User: The target is an LSM domain-containing protein from Lentilactobacillus.

Target sequence: MTTTSSQFISVLMKAFLHKQMVSVELTDSHLSGSVIGIRDSQLFLQTLDKQITKIPLDQIKSAKVL

Starting antibody Fv, with the heavy chain (HC) and light chain (LC) each numbered sequentially: VH: EVQLVESGGGLVQPGGSLRLSCAASGFTFSSYSMSWVRQAPGKGLEWVSLITDGLDATYYADSVKGRFTISRDNSKNTLYLQMNSLRAEDTAVYYCARLASSGGTSAFDVWGQGTLVTVSS VL: DIQMTQSPSSLSASVGDRVTITCQASQDIDSYLNWYQQKPGKAPKLLIYDASTLHTGVPSRFSGSGSGTDFTFTISSLQPEDIATYYCQQVDNIPFTFGQGTKVEIK

Backbone model:
């Protein structure tokens, strides 16, 4: 019923609202950071080094709250 | 010192419109997600809408979706609720509330005193 | 939507009594549960967040416990100023729904 991308959006938005850190799995890597926002089908993630990375939602294989 | 003050409530006929305002002071308004919560006379609390800090994403309860619009003006420290196509069941005290996030969770830690909206023929 | 069911809807107790209110979520909400107090004619006031953490300035007679679907709010020794309606609220998922409230009165 619920798609994988639908599950990821809900997890990521909850983490943003609660100011939680997340880990996202991409095809061949993992990124961790704070959700800055979700806009235009992209996740804006601020990593621990304070850089902001834009990740297309369709490239995310999994997401979890840390 | 931290304060939220709602205004703009009143009596309106079904199908009418109102715009509520919530003036914030004593904190960095732009850093907080903000919400409207309403309470019909003699009834419980009902979450209505939320606007995030940052990218200003908006969320609505199904009961108001398509009729109400939440917005904010960070330069004026003010939250708004535009209410259109009002119905009798929208009659309530409308509270403005600040969402505080701490320890990986969130709660409404500051509330205004509310503004009454009455929708009646 | 996550439904929150409080029990009882109202209760009457004497000063000094232990008061217990329960809140049940329609699905697992971990510890994303808050408790609010609303005195007659006033705005709600946050008492407890994260199921069991007291908000700053809240008297220690108030406590919360639980996780998952079943939560308990306790006033260890009811005081006259505790006359109010108490609400639980989940913040696990939007919409952030409230319980229907529990009215607490003094006998």
């Amino acid at each position: 019923m619920t798609t994988t991308s639908s599950q990821f959006i809900s997890v990521l938005m909850k983490a943003f609202l609660h100011k939680q850190m997340v880990s996202v799995e991409l095809t061949d890597s993992h990124l961790s950071g704070s959700v800055i926002g979700i806009r235009d089908s992209q996740l804006f993630l601020q990593t621990l080094d304070k850089q902001i990375t834009k990740i297309p939602l369709d490239q995310i294989k999994s997401a979890k709250v840390l | 010192e931290v304060q939220l003050v709602e205004s703009g409530g009143g009596l309106v006929q079904p199908g009418g419109s109102l715009r509520l305002s919530c003036a914030a002071s004593g904190f960095t308004f732009s850093s907080y997600s903000m919400s409207w919560v309403r309470q019909a006379p003699g009834k419980g609390l009902e979450w209505v809408s939320l606007i995030t800090d940052g990218l200003d994403a908006t969320y609505y309860a199904d009961s108001v979706k398509g009729r109400f619009t939440i917005s904010r003006d960070n330069s004026k420290n003010t939250l708004y609720l535009q209410m259109n196509s009002l119905r009798a069941e929208d009659t309530a005290v409308y509270y403005c509330a600040r969402l505080a996030s701490s320890g990986g969770t969130s709660a409404f830690d500051v509330w205004g005193q509310g503004t009454l909206v009455t929708v009646s023929s | 939507d996550i439904q929150m069911t409080q029990s009882p809807s109202s209760l009457s107790a004497s000063v000094g009594d232990r008061v217990t209110i329960t809140c049940q979520a329609s699905q697992d909400i971990d510890s994303y549960l808050n408790w609010y107090q609303q005195k007659p004619g006033k705005a709600p006031k946050l008492l407890i967040y994260d199921a069991s953490t007291l908000h700053t300035g809240v008297p220690s007679r108030f406590s919360g416990s639980g996780s998952g679907t079943d939560f308990t709010f306790t006033i260890s020794s009811l005081q006259p100023e505790d006359i109010a309606t108490y609400y639980c609220q989940q913040v696990d998922n939007i919409p952030f729904t409230f319980g229907q409230g529990t009215k607490v009165e003094i006998k």

Expert: Every structure and binding effect here is predicted by computer rather than measured.

User: In the first trial, would LC p.Phe96Leu make the antibody bind any differently?

Expert: No, predicted binding is essentially the same, so the starting Fv remains the working design. In CDR-L3, Phe and Leu both only graze target Leu17. HC Leu50 and Leu99 now pack against that leucine while LC Ile94 lets go, which looks like an even exchange.

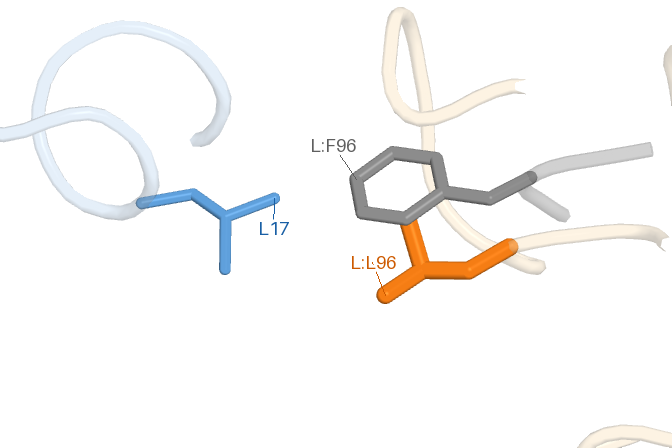
LC p.Phe96Leu beside target Leu17, with the old side chain gray, the new one orange and target residues blue. In every panel, a dashed line is a polar contact in that particular model; the text counts only contacts that most of the models share.

User: Is the LC p.Phe96Tyr variant a stronger binder?

Expert: No, it is predicted to be equivalent and is not kept. Tyr brushes target His18 as well as Leu17, but its hydroxyl finds no hydrogen bond. This position seems to tolerate different bulky side chains.

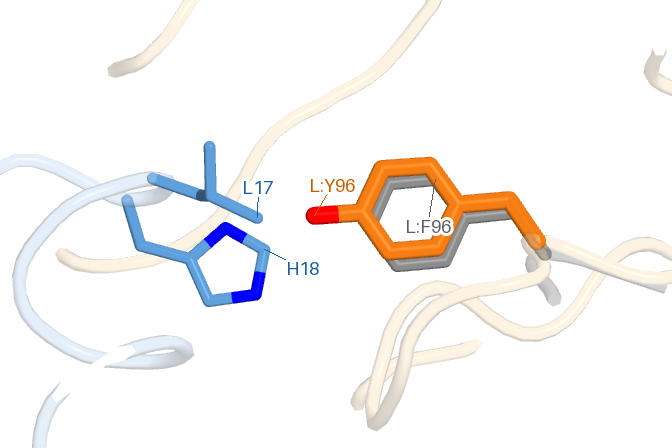
LC p.Phe96Tyr with target Leu17 and His18.

User: Is binding lost with HC p.Ser33Phe, p.Tyr59Val and p.Ser101Gln together?

Expert: Yes, predicted binding declines, and the working design stays. In that design, HC Ser33 in CDR-H1 grazes target Leu17, and HC Tyr59 in CDR-H2 rests against target Met13. HC Ser101 in CDR-H3 hydrogen-bonds to the backbone of target Leu17 and packs against His18 and Lys19. The variant has no reliable placement on the target, so its contacts are unknown, and no single mutation can be blamed.

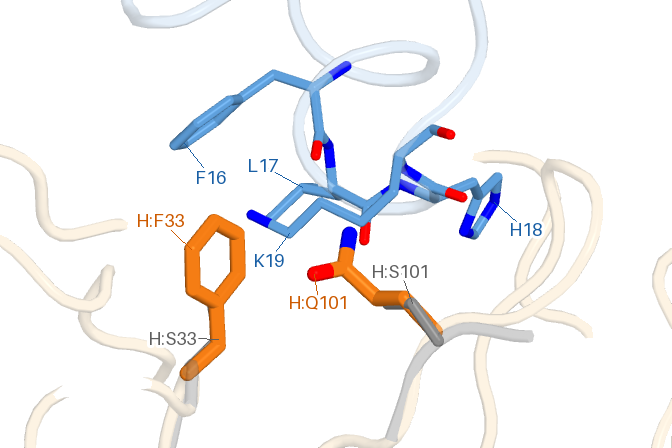
HC p.Ser101Gln and p.Ser33Phe laid onto the earlier design's pose, with target Phe16, Leu17, His18 and Lys19.

User: Is LC p.Asp92Thr something I'd regret ordering?

Expert: Probably; predicted binding gets worse, so it is dropped. LC Asp92 in CDR-L3 forms a salt bridge with Lys14 on the target's helix. Neutral threonine cannot supply that charge pairing, a plausible cause, although the variant's pose is too uncertain to confirm it.

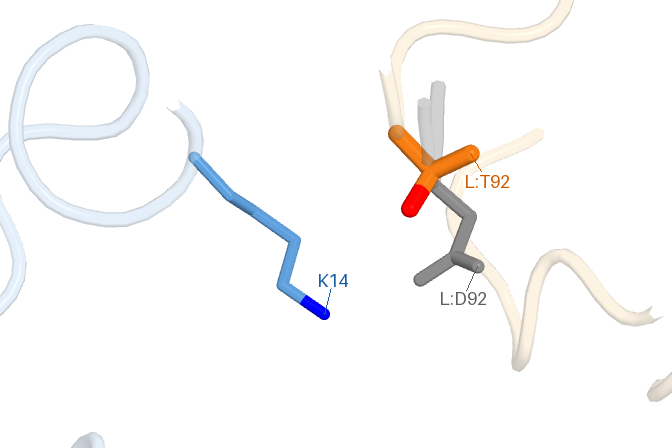
LC p.Asp92Thr with target Lys14.

User: Does binding survive HC p.Ser101Asp intact?

Expert: No, it is predicted to weaken, and the serine stays. No trustworthy pose emerges. An acid near target Lys19 might sound attractive, but the serine also hydrogen-bonds to the backbone of target Leu17. Aspartate is larger and cannot donate a side-chain hydrogen bond, so I infer that this spot suits a small, neutral donor.

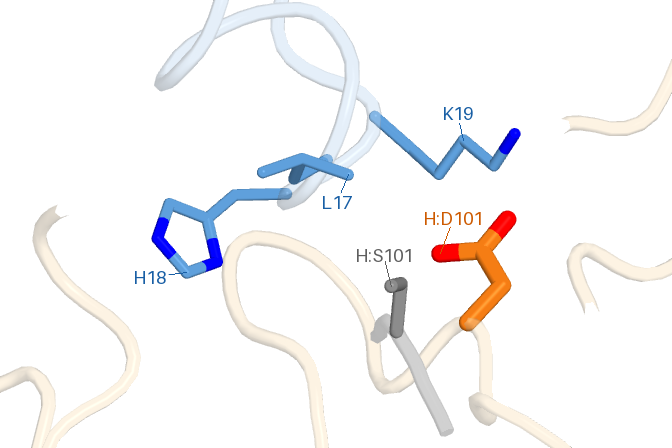
HC p.Ser101Asp with target Leu17, His18 and Lys19.

User: Would LC p.Val91Ser change how well it binds?

Expert: Yes, it is predicted to bind far more strongly, and this becomes the working design. This CDR-L3 position keeps its backbone hydrogen bond to target His18 but gives up the valine's packing there.

Elsewhere, the HC Gly104 backbone gains a hydrogen bond to target His18, LC Asp30 pairs with target Lys14, and HC Leu55 reaches target Phe44. HC Asp53 loses its salt bridge to target Lys19, and HC Ser101 loses its hold on target Leu17 and His18. The smaller side chain may let the antibody settle more favorably around the helix.

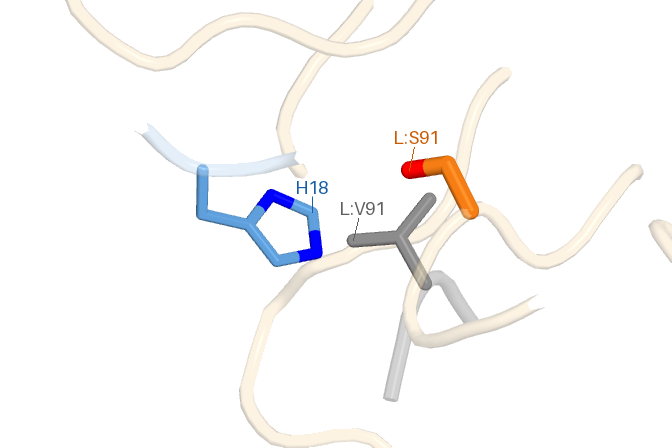
LC p.Val91Ser with target His18.

User: Does combining HC p.Gly104Gln with LC p.Tyr32Asn and p.Asn93Leu give a stronger binder?

Expert: No, a far weaker one in the prediction, so none is kept. In the working design, the HC Gly104 backbone hydrogen-bonds to target His18. LC Tyr32 in CDR-L1 packs against that histidine and hydrogen-bonds to target Gln20, while LC Asn93 hydrogen-bonds to target Ser10 and lies against Lys14. Replacing a flexible glycine, an aromatic ring and a polar amide could each do harm, but the variant has no dependable pose to inspect.

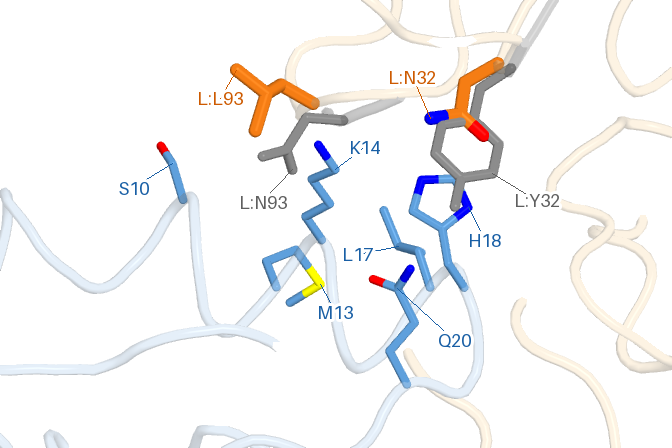
LC p.Asn93Leu and p.Tyr32Asn with target Ser10, Met13, Lys14, Leu17, His18 and Gln20.

User: Do we lose binding with HC p.Gly54Ser, p.Leu55Ile and p.Ser101Arg plus LC p.Asp92Leu?

Expert: Yes, predicted binding falls, and the set is discarded. In CDR-H2, HC Ser54 just reaches target Ile36. HC Ile55 keeps the leucine's packing on target Ile36, Gly37 and Phe44 and its backbone hydrogen bond to Arg39.

The charges look less favorable. HC Arg101 puts a positive charge near target Lys19, and LC Leu92 still touches target Lys14 but cannot form the salt bridge. LC Asp30 loses its bridge to that lysine too. Electrostatics is a likely cause, though this trial isolates no mutation.

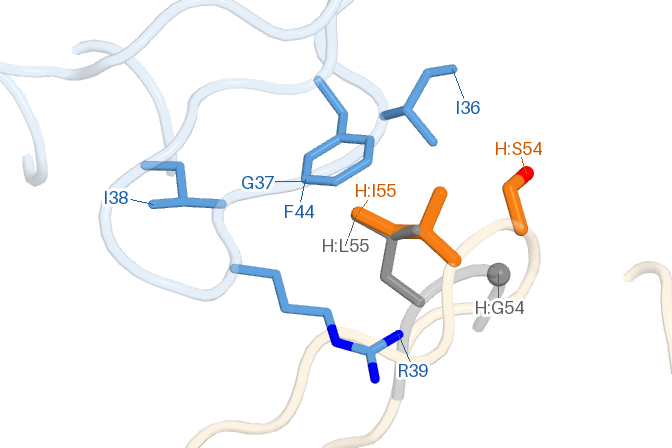
HC p.Leu55Ile and p.Gly54Ser with target Ile36, Gly37, Ile38, Arg39 and Phe44.

User: Would I regret ordering HC p.Leu55Tyr with LC p.Tyr32Ile and p.Ile94Val?

Expert: Probably; predicted binding is far worse, and the working design stands. HC Leu55 sits against target Ile36, Gly37 and Phe44, where tyrosine may be too bulky. The LC mutations remove the ring against target His18 and shorten the side chain against target Met13. With the variant's placement unresolved, these remain guesses.

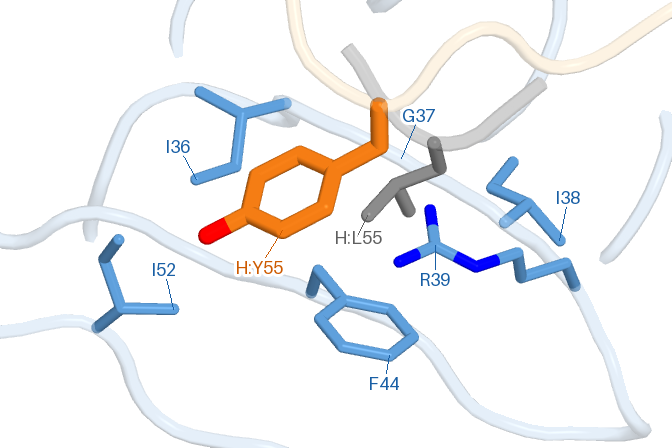
HC p.Leu55Tyr with target Ile36, Gly37, Ile38, Arg39, Phe44 and Ile52.

User: Does binding come through HC p.Ser33Ile, p.Gly54Met and p.Ala57Ile intact?

Expert: Yes, and it is predicted to improve, so all three enter the working design. The original small residues touch the target faintly at most. Now HC Ile33 packs against target Phe16, HC Met54 against target Ile36, and HC Ile57 across target Ile36, Gly37, Arg39 and Phe44. HC Leu55 trades target Gly37 for Ile52, and HC Tyr59 hydrogen-bonds to the backbone of target Ile38.

Covering this largely nonpolar surface probably outweighs the lost hydrogen bonds from HC Gly104 to target His18 and from LC Tyr32 to target Gln20. The credit belongs to the group.

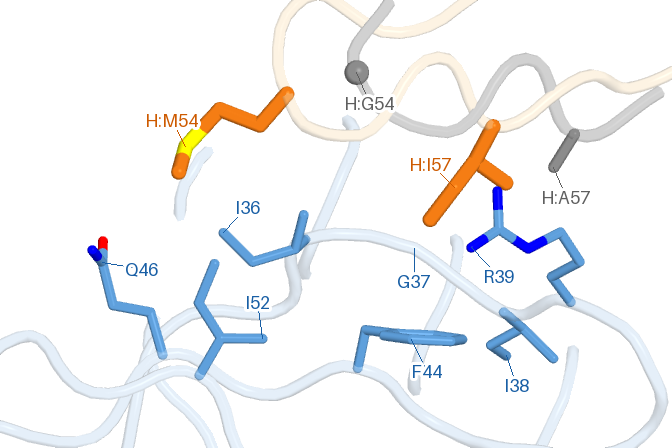
HC p.Ala57Ile and p.Gly54Met with target Ile36, Gly37, Ile38, Arg39, Phe44, Gln46 and Ile52.

User: Would HC p.Ile33Ser and p.Leu55Ile with LC p.Asp92Leu bind any differently?

Expert: Yes, more weakly in the prediction, so they are left out. HC Ser33 only skims target Phe16. HC Ile55 retains target Ile36 and Phe44 but loses Ile52, and the backbone hydrogen bond to target Arg39 passes to HC Asp56. LC Leu92 again forfeits the salt bridge to target Lys14. Any of these could contribute, and the last agrees with the trial of threonine alone at that position.

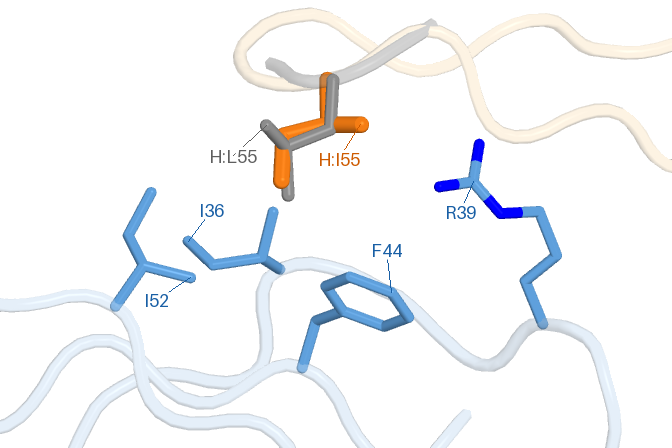
HC p.Leu55Ile with target Ile36, Arg39, Phe44 and Ile52.

User: Is the LC p.Tyr32Ser variant stronger than the working design?

Expert: No, it is predicted to be weaker and is not adopted. The tyrosine packs against target His18, whereas serine only brushes His18 and Lys14. LC Asp92 also loses its backbone hydrogen bond to target His18, and LC Asn93 comes away from target Lys14. HC Asp53 and Ser101 regain their earlier contacts, apparently too little to offset the looser LC side.

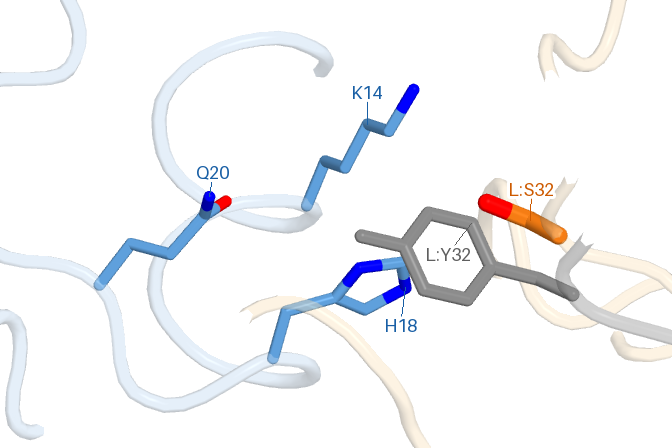
LC p.Tyr32Ser with target Lys14, His18 and Gln20.

User: Is binding lost when LC p.Tyr32Ser comes with HC p.Thr52Ser, p.Ala100Arg and p.Ala107Glu?

Expert: No, predicted binding improves, and all four join the working design. HC Ser52 packs against target Phe16 as the threonine does, and HC Leu50 now joins it. HC Met54 reaches target Gln46, and HC Asp53 pairs with target Lys19. In CDR-H3, neither HC Arg100 nor Glu107 holds a steady target contact.

LC Ser32 gives up the same contacts as it does alone, so the HC mutations seem to compensate. The smaller residue at HC 52 may make room around target Phe16, or the new charges may shape CDR-H3, but the contacts do not settle it.

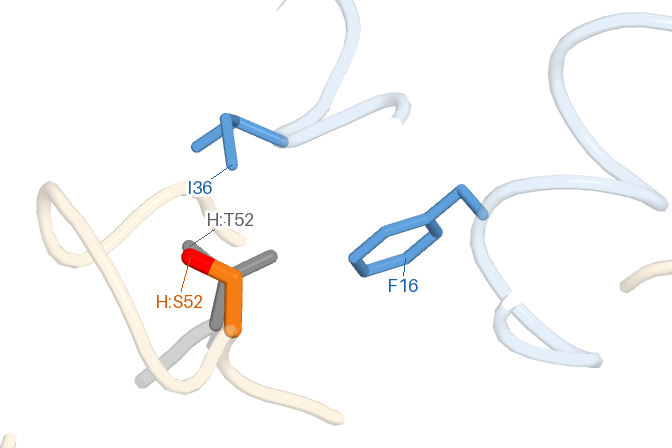
HC p.Thr52Ser with target Phe16 and Ile36.

User: Is HC p.Ser102Ile an order I'd regret?

Expert: Not really; predicted binding is about the same, so the working design is unchanged. This CDR-H3 serine only grazes target His18 and Lys19, and isoleucine makes no lasting contact. HC Ser101 shifts its hydrogen bond from the backbone of target Leu17 to that of His18, and HC Gly104 loses its bond to the His18 backbone, at no evident cost.

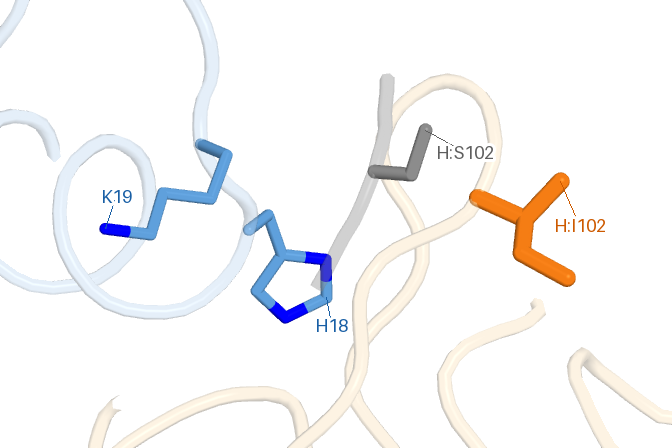
HC p.Ser102Ile with target His18 and Lys19.

User: Does binding survive HC p.Leu99Ile and p.Thr105Arg with LC p.Ser32Arg?

Expert: Yes, it is predicted to stay about level, and the set is not carried forward. HC Ile99 loses a faint touch on target Leu17, and HC Arg105 is as peripheral as the threonine. LC Arg32 packs against and hydrogen-bonds to target His18, and LC Asp92 and Asn93 recover their lost contacts. However, HC Ser101, Gly104 and Ser106 each give up a contact with that histidine, so the gains and losses may cancel.

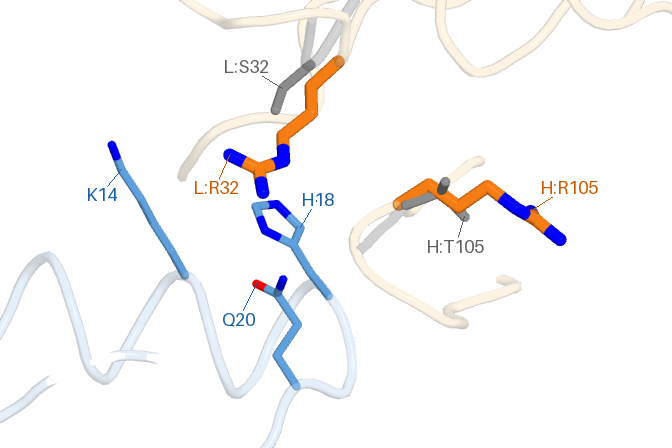
LC p.Ser32Arg and HC p.Thr105Arg with target Lys14, His18 and Gln20.

User: Would HC p.Ser102Gln make a difference?

Expert: No, essentially none is predicted, and the serine stays. Like isoleucine, glutamine finds no stable partner on the target, which suggests that this side chain contributes little.

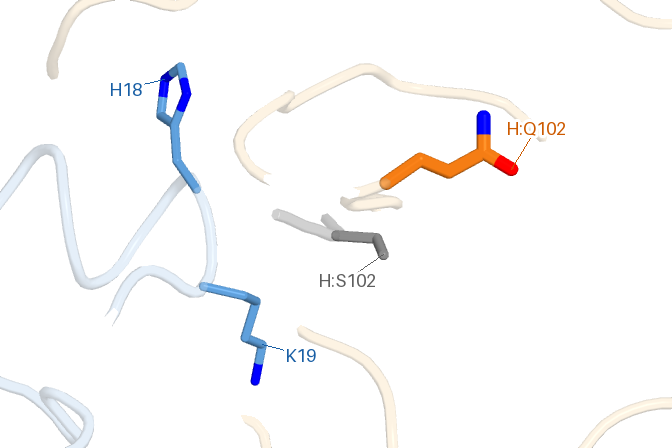
HC p.Ser102Gln with target His18 and Lys19.

User: Which design is best overall, and what does this target want?

Expert: The best carries HC p.Ser33Ile, p.Thr52Ser, p.Gly54Met, p.Ala57Ile, p.Ala100Arg and p.Ala107Glu, with LC p.Tyr32Ser and p.Val91Ser. It is predicted to bind far better than the starting Fv, with a confidently modelled interface.

Its sequence: VH: EVQLVESGGGLVQPGGSLRLSCAASGFTFSSYIMSWVRQAPGKGLEWVSLISDMLDITYYADSVKGRFTISRDNSKNTLYLQMNSLRAEDTAVYYCARLRSSGGTSEFDVWGQGTLVTVSS VL: DIQMTQSPSSLSASVGDRVTITCQASQDIDSSLNWYQQKPGKAPKLLIYDASTLHTGVPSRFSGSGSGTDFTFTISSLQPEDIATYYCQQSDNIPFTFGQGTKVEIK

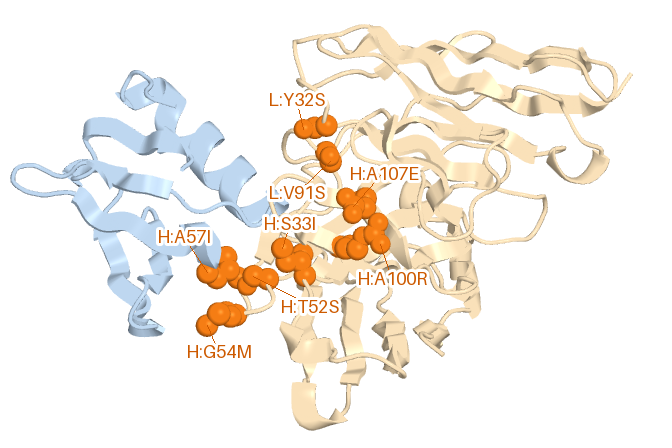
The final complex, with the target pale blue, the binder pale orange and side chains that differ from the start as orange spheres.

The predictions favor nonpolar packing on the target's strands, with HC Met54, Leu55 and Ile57 covering the patch formed by target Ile36, Gly37, Phe44 and Ile52. On the helix, HC Ile33, Leu50, Ser52 and Tyr59 surround target Phe16, while LC Ile94 and Phe96 meet target Leu17. Several of these residues arrive in groups, so their individual worth is uncertain.

Around target Leu17 and His18, the predictions favor small residues that hydrogen-bond through side chain or backbone: HC Ser101, Gly103, Gly104 and Ser106, and LC Ser91, the clearest single improvement. The target's lysines suit acidic partners, with LC Asp30 and Asp92 at Lys14 and HC Asp53 at Lys19.

They argue against removing the charge at LC 92, putting a larger or charged residue at HC 101, or shrinking LC Tyr32 to serine without accompanying changes. Replacements of HC Leu55 and Gly104 appear only in losing combinations and merit caution, while the substitutions tried at LC 96 and HC 102 make little predicted difference.